Interviewer: The target is bacterial GDP-mannose pyrophosphatase.

Target sequence: MSVETVHVGRRIRVEVNTLTTADGKTIRRDAIRHPGAVVILPILDAEHVVLLRNFRFVIGETLWEAPAGTVEPNEALEVCAKRELLEETGYQAAKWRSLGYMYASPGVMDEKLHLFVAEELTPGTARPEPDEQLEPVTVRLDEAIRMCLDGTIRDAKTITSLLLWERLLSSHKS

Starting minibinder: MNTMTDEEFREFDKSFKEAAKFYRKGIPGAWEGLRAAKRRFREGELTYEEAMAEAERLLREARAAQ

Modelled complex:
């Protein structure tokens, strides 16, 4: 088996794995290597979440998304999550919890999405980068859940984060 | 527990966004007060109109402190 890197991008490396079968045939499989990302569900209060309008070049559409960002080299996940929340929304949070991780698309890439919930938000003292094509919007939590159910939100990591959080809230209320 | 209508929430949320600007300038009282006013509305201590009046008062004070 051999591995050839065929592209190195800003965030990904594309590899082709060449395998020799027992009967001597060559098969080729693509793999995308990714450093991983954090996803943050920012809970403004008991009834409201902060989401982004995010234009996704690859699909040519603007999606509703939880804040998210790629982990930088040697960056702890919690540090990354706090940095990305501040950069993308302008908020800090006093309370953090992990919801674990999910794979983004394991059939093609090894990206892990580390899911966090951020609570007790306050405005940060540093300003976010201007014009990131990201617009933070406060949304009612029950509306965000309805948007997951009716297809208005189509981003997997955002749907997963919202539904996991809603389920946790429902568990504690029952 | 009280819940704001979508229209009430949108109007109240404008006050939060303005309060966040003052918070970033080191004037945090409007943000903190608005969170308290919203909680008091939710708990039935304030009507929506009283919560909005409190929001307006807090922002007026923040502007004066600027």

Designer: All structures and binding effects here are computed predictions rather than measurements.

Interviewer: In the first round, what is the expected effect of R42F on binding?

Designer: It is expected to diminish binding. The binder's Arg42, on helix 2, only grazes the target's Ala46 and Glu47, yet the variant has no reliably predicted binding position. Removing a positive charge beside an acidic loop may be the cost. The starting design remains the parent sequence.

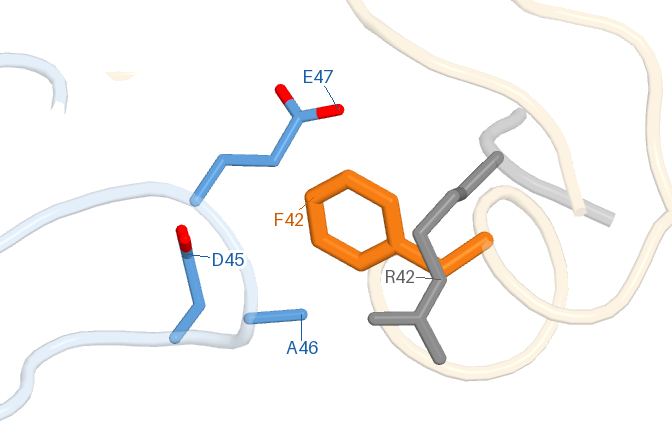
R42F is shown near target Asp45, Ala46 and Glu47, with the old side chain gray, the new one orange and target residues blue. Only one of the repeated predictions is pictured each time, with dashes for its possible hydrogen bonds; a bond that most other predictions lack is treated as absent in the text.

Interviewer: Which direction does binding move with N2S/F9G/W31S?

Designer: Downward, in the prediction. Binder Asn2 just brushes target Glu47, but Phe9 rests on target His48 and Thr138, and Trp31 covers target Leu44, Tyr91, Thr122 and Pro123. Glycine and serine cannot fill the space of those rings, and glycine may also loosen helix 1.

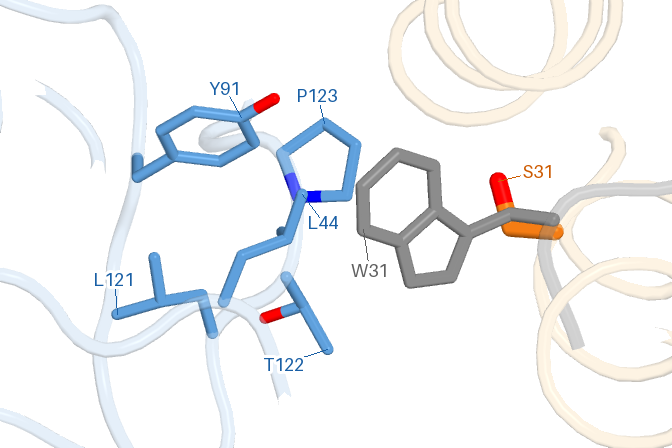
W31S is laid onto the parent's pose beside target Leu44, Tyr91, Thr122 and Pro123.

Interviewer: Does R24N/R35K/K38I improve affinity for the target?

Designer: No, predicted affinity drops. Binder Arg24 lies against target Pro123, Arg35 hydrogen-bonds to the backbone of target Leu44, and Lys38 pairs with target Asp45 and hydrogen-bonds to target His48. R24N might ease repulsion from target Arg127, but isoleucine cannot replace the lysine's polar bonds.

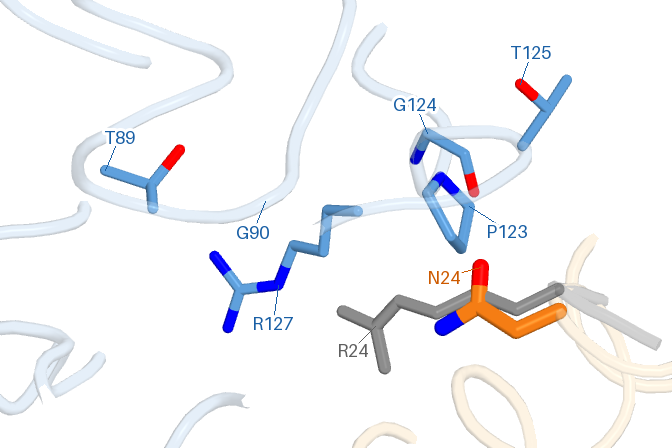
R24N is shown near target Pro123, Gly124 and Arg127.

Interviewer: Would F9W help or hurt the interaction?

Designer: It is predicted to help. On helix 1, tryptophan keeps the phenylalanine's packing against target His48 and Thr138 and also reaches Leu44, so the larger ring probably buries more nonpolar surface. Elsewhere, binder Trp31 gains a hydrogen bond to the backbone of target Leu121, and binder Lys38 a salt bridge to target Glu47. This becomes the parent sequence.

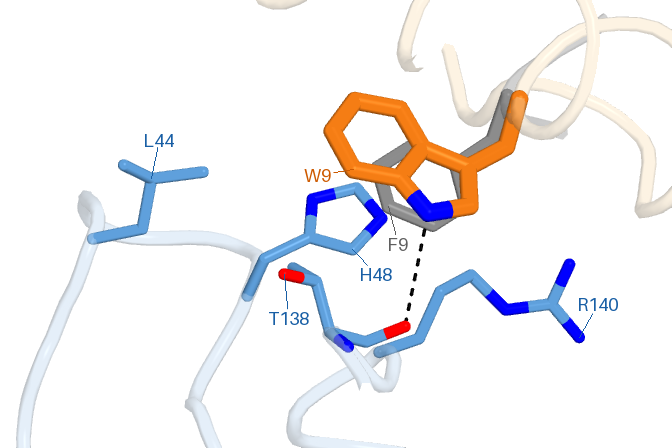
F9W is shown with target Leu44, His48, Thr138 and Arg140.

Interviewer: What should T5S/A20E/K38Q do to binding?

Designer: It is expected to diminish binding sharply. Binder Thr5 has no lasting contact, but A20E puts a charge where alanine meets the nonpolar ring of target Pro123, and K38Q removes the charge that pairs with target Asp45 and Glu47. Either could be responsible.

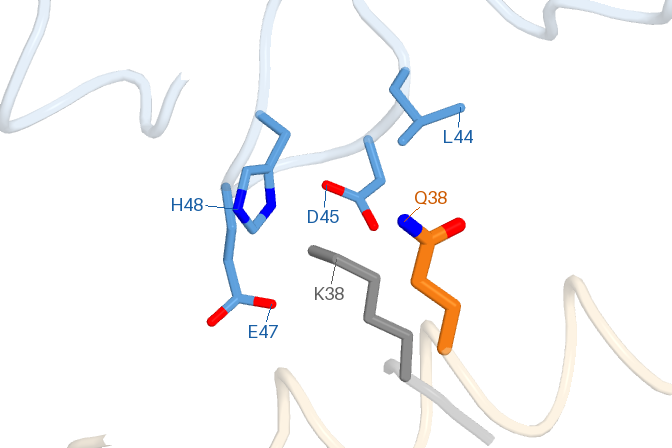
K38Q is laid onto the parent's pose beside target Asp45, Glu47 and His48.

Interviewer: Which way does binding go with T3D/D6Q/Y23V?

Designer: Steeply downward, as modelled. Valine is probably too short to replace binder Tyr23 against target Thr122 and Pro123. Binder Thr3 and Asp6 both skim target Arg140, and Thr3 also lies by target Glu47, which could repel an aspartate.

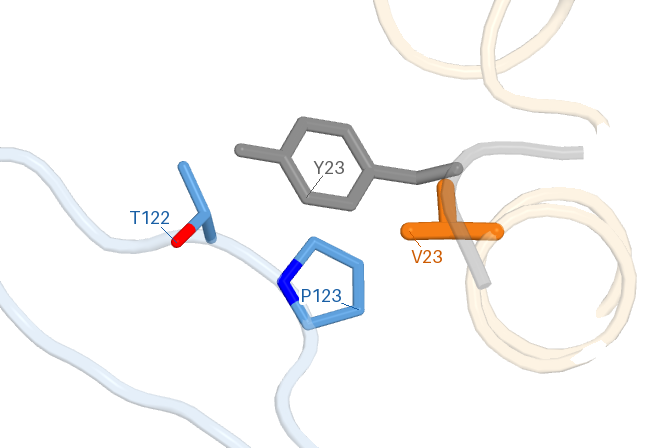
Y23V is shown with target Thr122 and Pro123.

Interviewer: Is affinity improved by A20L/Y23W/R35G?

Designer: No, computed affinity falls a long way. Binder Ala20 and Tyr23 both sit against target Pro123, so enlarging them together may crowd it. Binder Arg35 makes only light contact with target Leu44, Glu120 and Leu121, but glycine there could destabilize helix 2.

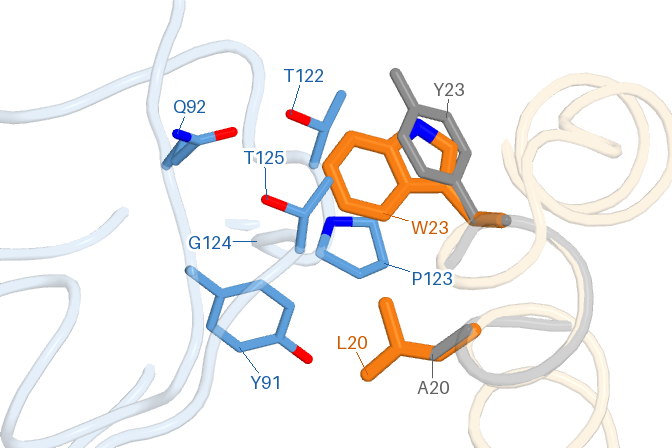
Y23W and A20L are laid onto the parent's pose near target Tyr91, Thr122 and Pro123.

Interviewer: Does T3S/W9F/W31F help or hurt?

Designer: It hurts badly in the prediction. Binder Thr3 is peripheral, while W9F undoes the earlier gain. Phenylalanine at binder position 31 offers less surface to the patch around target Leu44 and Tyr91, and lacks the ring NH to bond with the backbone of target Leu121. The parent sequence keeps both tryptophans.

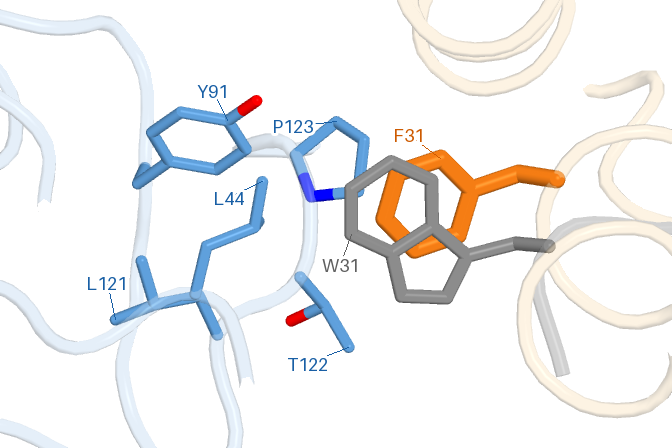
W31F is shown with target Leu44, Tyr91, Leu121, Thr122 and Pro123.

Interviewer: What effect is expected from Y23F/K38R/R42K?

Designer: Much weaker predicted binding, although each change is conservative. In the parent sequence, Lys38 bridges to target Asp45 and Glu47, and Arg42 also pairs with that glutamate. Both charges survive, so side-chain shape may matter, or perhaps the hydroxyl of binder Tyr23. The variant cannot be placed reliably enough to tell.

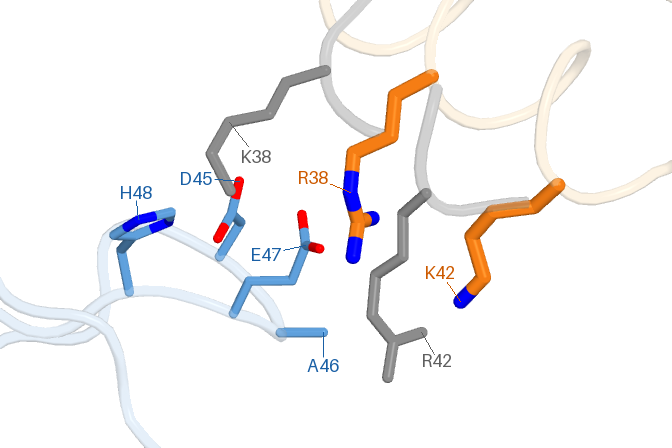
K38R and R42K are laid onto the parent's pose beside target Asp45, Ala46, Glu47 and His48.

Interviewer: Where does D13E move binding?

Designer: Far downward, by the calculation. Binder Asp13, on helix 1, hardly reaches target Thr138, and glutamate keeps its charge while adding a methylene. The contacts do not explain so large a loss.

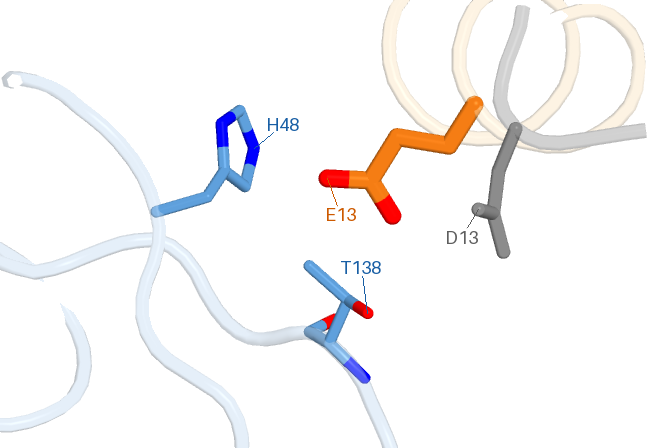
D13E is laid onto the parent's pose near target His48 and Thr138.

Interviewer: Does W31S/K38Q/R42H raise affinity?

Designer: No, predicted affinity drops steeply. Serine gives up the broad packing of binder Trp31 and its bond to target Leu121. Glutamine and a mostly neutral histidine are also unlikely to replace the salt bridges to target Asp45 and Glu47, so helix 2 probably loses both its nonpolar and its charged hold.

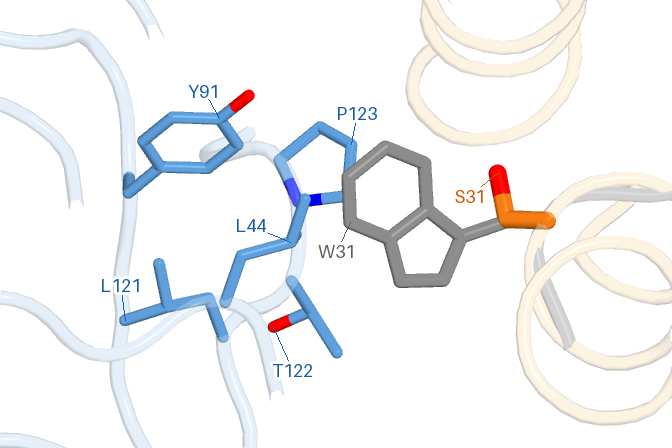
W31S is overlaid on the parent's pose with target Leu44, Tyr91, Leu121 and Pro123.

Interviewer: Would Y23H/R35K/K38Y help the interaction or hurt it?

Designer: It is predicted to hurt greatly. Histidine offers target Thr122 and Pro123 a smaller, more polar ring, and tyrosine cannot reproduce the salt bridges of binder Lys38. R35K keeps the charge at a lightly engaged position, though this round cannot separate the effects.

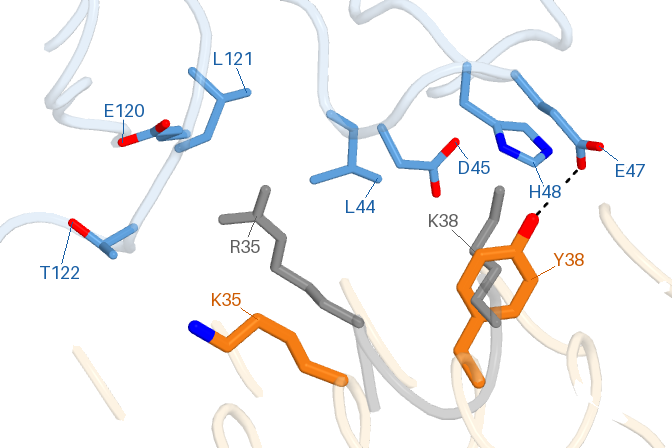
K38Y and R35K are shown with target Leu44, Asp45, Glu47, His48 and Glu120.

Interviewer: How is T5Q/K38H/R42K expected to affect binding?

Designer: It is expected to weaken it severely. Binder Thr5 has no stable partner, so suspicion falls on the changes facing target Asp45 and Glu47. Histidine is shorter than lysine and usually uncharged, while lysine lacks arginine's broad bonding group. The parent sequence still carries only F9W.

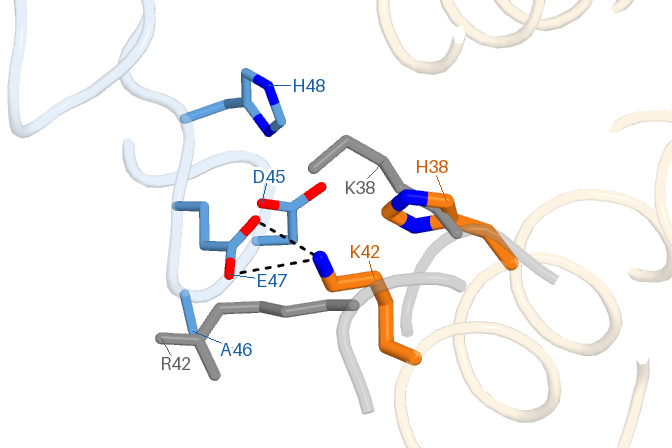
K38H and R42K are shown with target Asp45, Ala46, Glu47 and His48.

Interviewer: In which direction does K25Q/R35I/A51M take binding?

Designer: Upward, in the prediction. Where binder Arg35 only skimmed target Leu44, Glu120 and Leu121, isoleucine settles against Leu44, and binder Phe16 now meets that leucine too. Binder positions 25 and 51 have no lasting target contact before or after. Better nonpolar packing is a plausible reason, though R35I is not tested alone. All three changes enter the parent sequence.

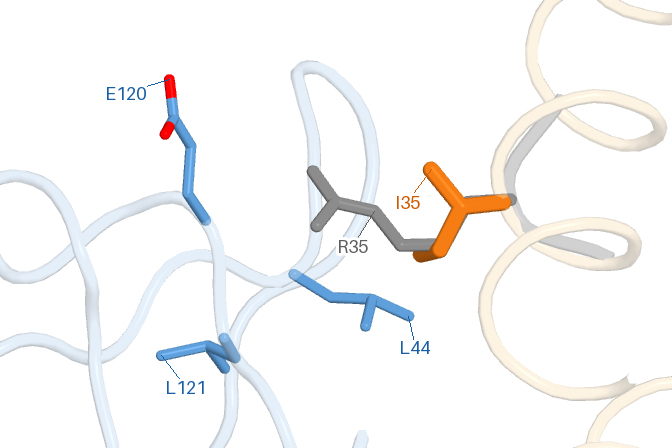
R35I is shown with target Leu44, Glu120 and Leu121.

Interviewer: Does affinity improve with D13E/F16L/M51A?

Designer: Yes, predicted affinity improves. Binder Glu13 grazes target Thr138 as aspartate did, Leu16 touches target Leu44 less than phenylalanine did, and position 51, on helix 3, returns to alanine without engaging the target. Binder Arg42 gains packing against target Ala46, while binder Trp9 loses a hydrogen bond to the backbone of target Thr138.

These mixed shifts do not clearly explain the gain. D13E alone fared much worse in an earlier parent, so its effect may depend on the surrounding sequence. This variant becomes the parent sequence.

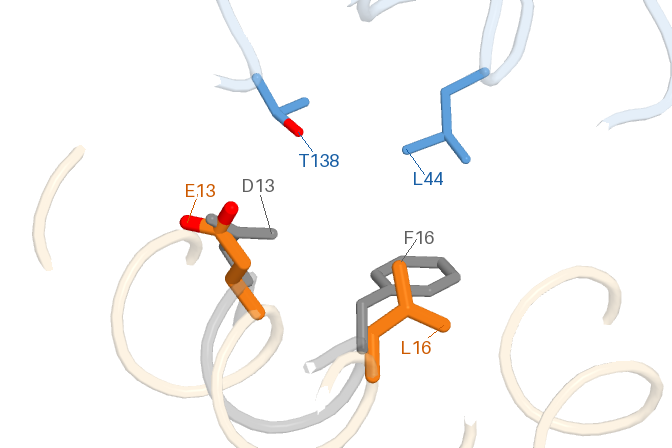
F16L and D13E are shown with target Leu44 and Thr138.

Interviewer: Would K38Y help or hurt?

Designer: It hurts a great deal, as modelled. Tyrosine still lies against target Asp45 and hydrogen-bonds to target Glu47, but the salt bridges and the bond to target His48 are gone, and binder Ile35 loses its packing on target Leu44. New contacts from binder Thr3, Trp9 and Glu13, to target Glu47, Leu44 and Thr138 respectively, apparently do not compensate. This lone change suggests that the acidic loop favors lysine's charged tip, and Lys38 stays.

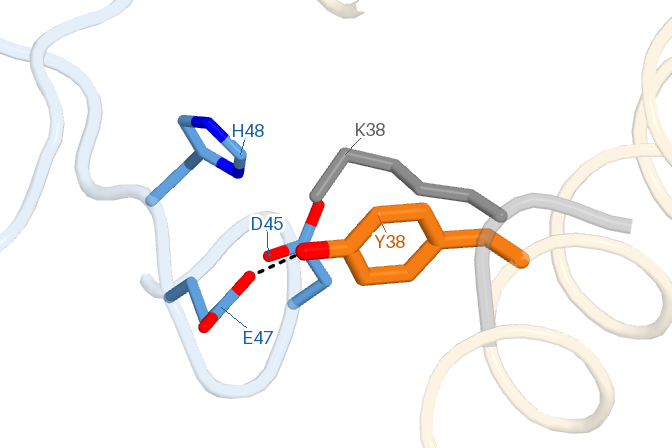
K38Y is shown with target Asp45, Glu47 and His48.

Interviewer: Which design ranks best overall?

Designer: The one from round fifteen, which differs from the start by F9W/D13E/F16L/K25Q/R35I. It is predicted to bind far better than the start, with a confidently modelled interface.

Its sequence is: MNTMTDEEWREFEKSLKEAAKFYRQGIPGAWEGLIAAKRRFREGELTYEEAMAEAERLLREARAAQ

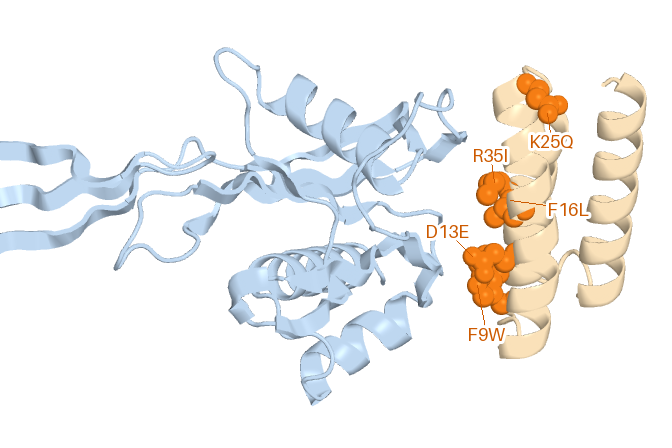
The whole final complex is shown with the target pale blue, the binder pale orange and side chains that differ from the start as orange spheres.

Interviewer: What does this target want from a binder?

Designer: The predictions favor nonpolar packing around target Leu44 and Pro123, beside positive charge facing target Asp45 and Glu47. Single changes give the clearest support: tryptophan over phenylalanine at binder position 9, against target His48 and Thr138; lysine over tyrosine at 38, bonding to target Asp45, Glu47 and His48; and arginine over phenylalanine at 42, beside target Ala46 and Glu47.

With less certainty, since these were changed in groups, they favor the binder's large Trp31 spanning target Leu44, Tyr91 and Leu121 through Pro123, its nonpolar Ile35 on target Leu44, and its small Ala20 and aromatic Tyr23 on target Pro123. Binder Arg24 also rests on that proline, and the backbone of binder Met4 bonds to target Arg140.

They disfavor variants that shrink the tryptophans, put glycine in the helices, add bulk or charge at binder position 20, or replace Tyr23, Lys38 or Arg42. Even conservative changes can fare poorly here, so each needs judging in the sequence that will carry it.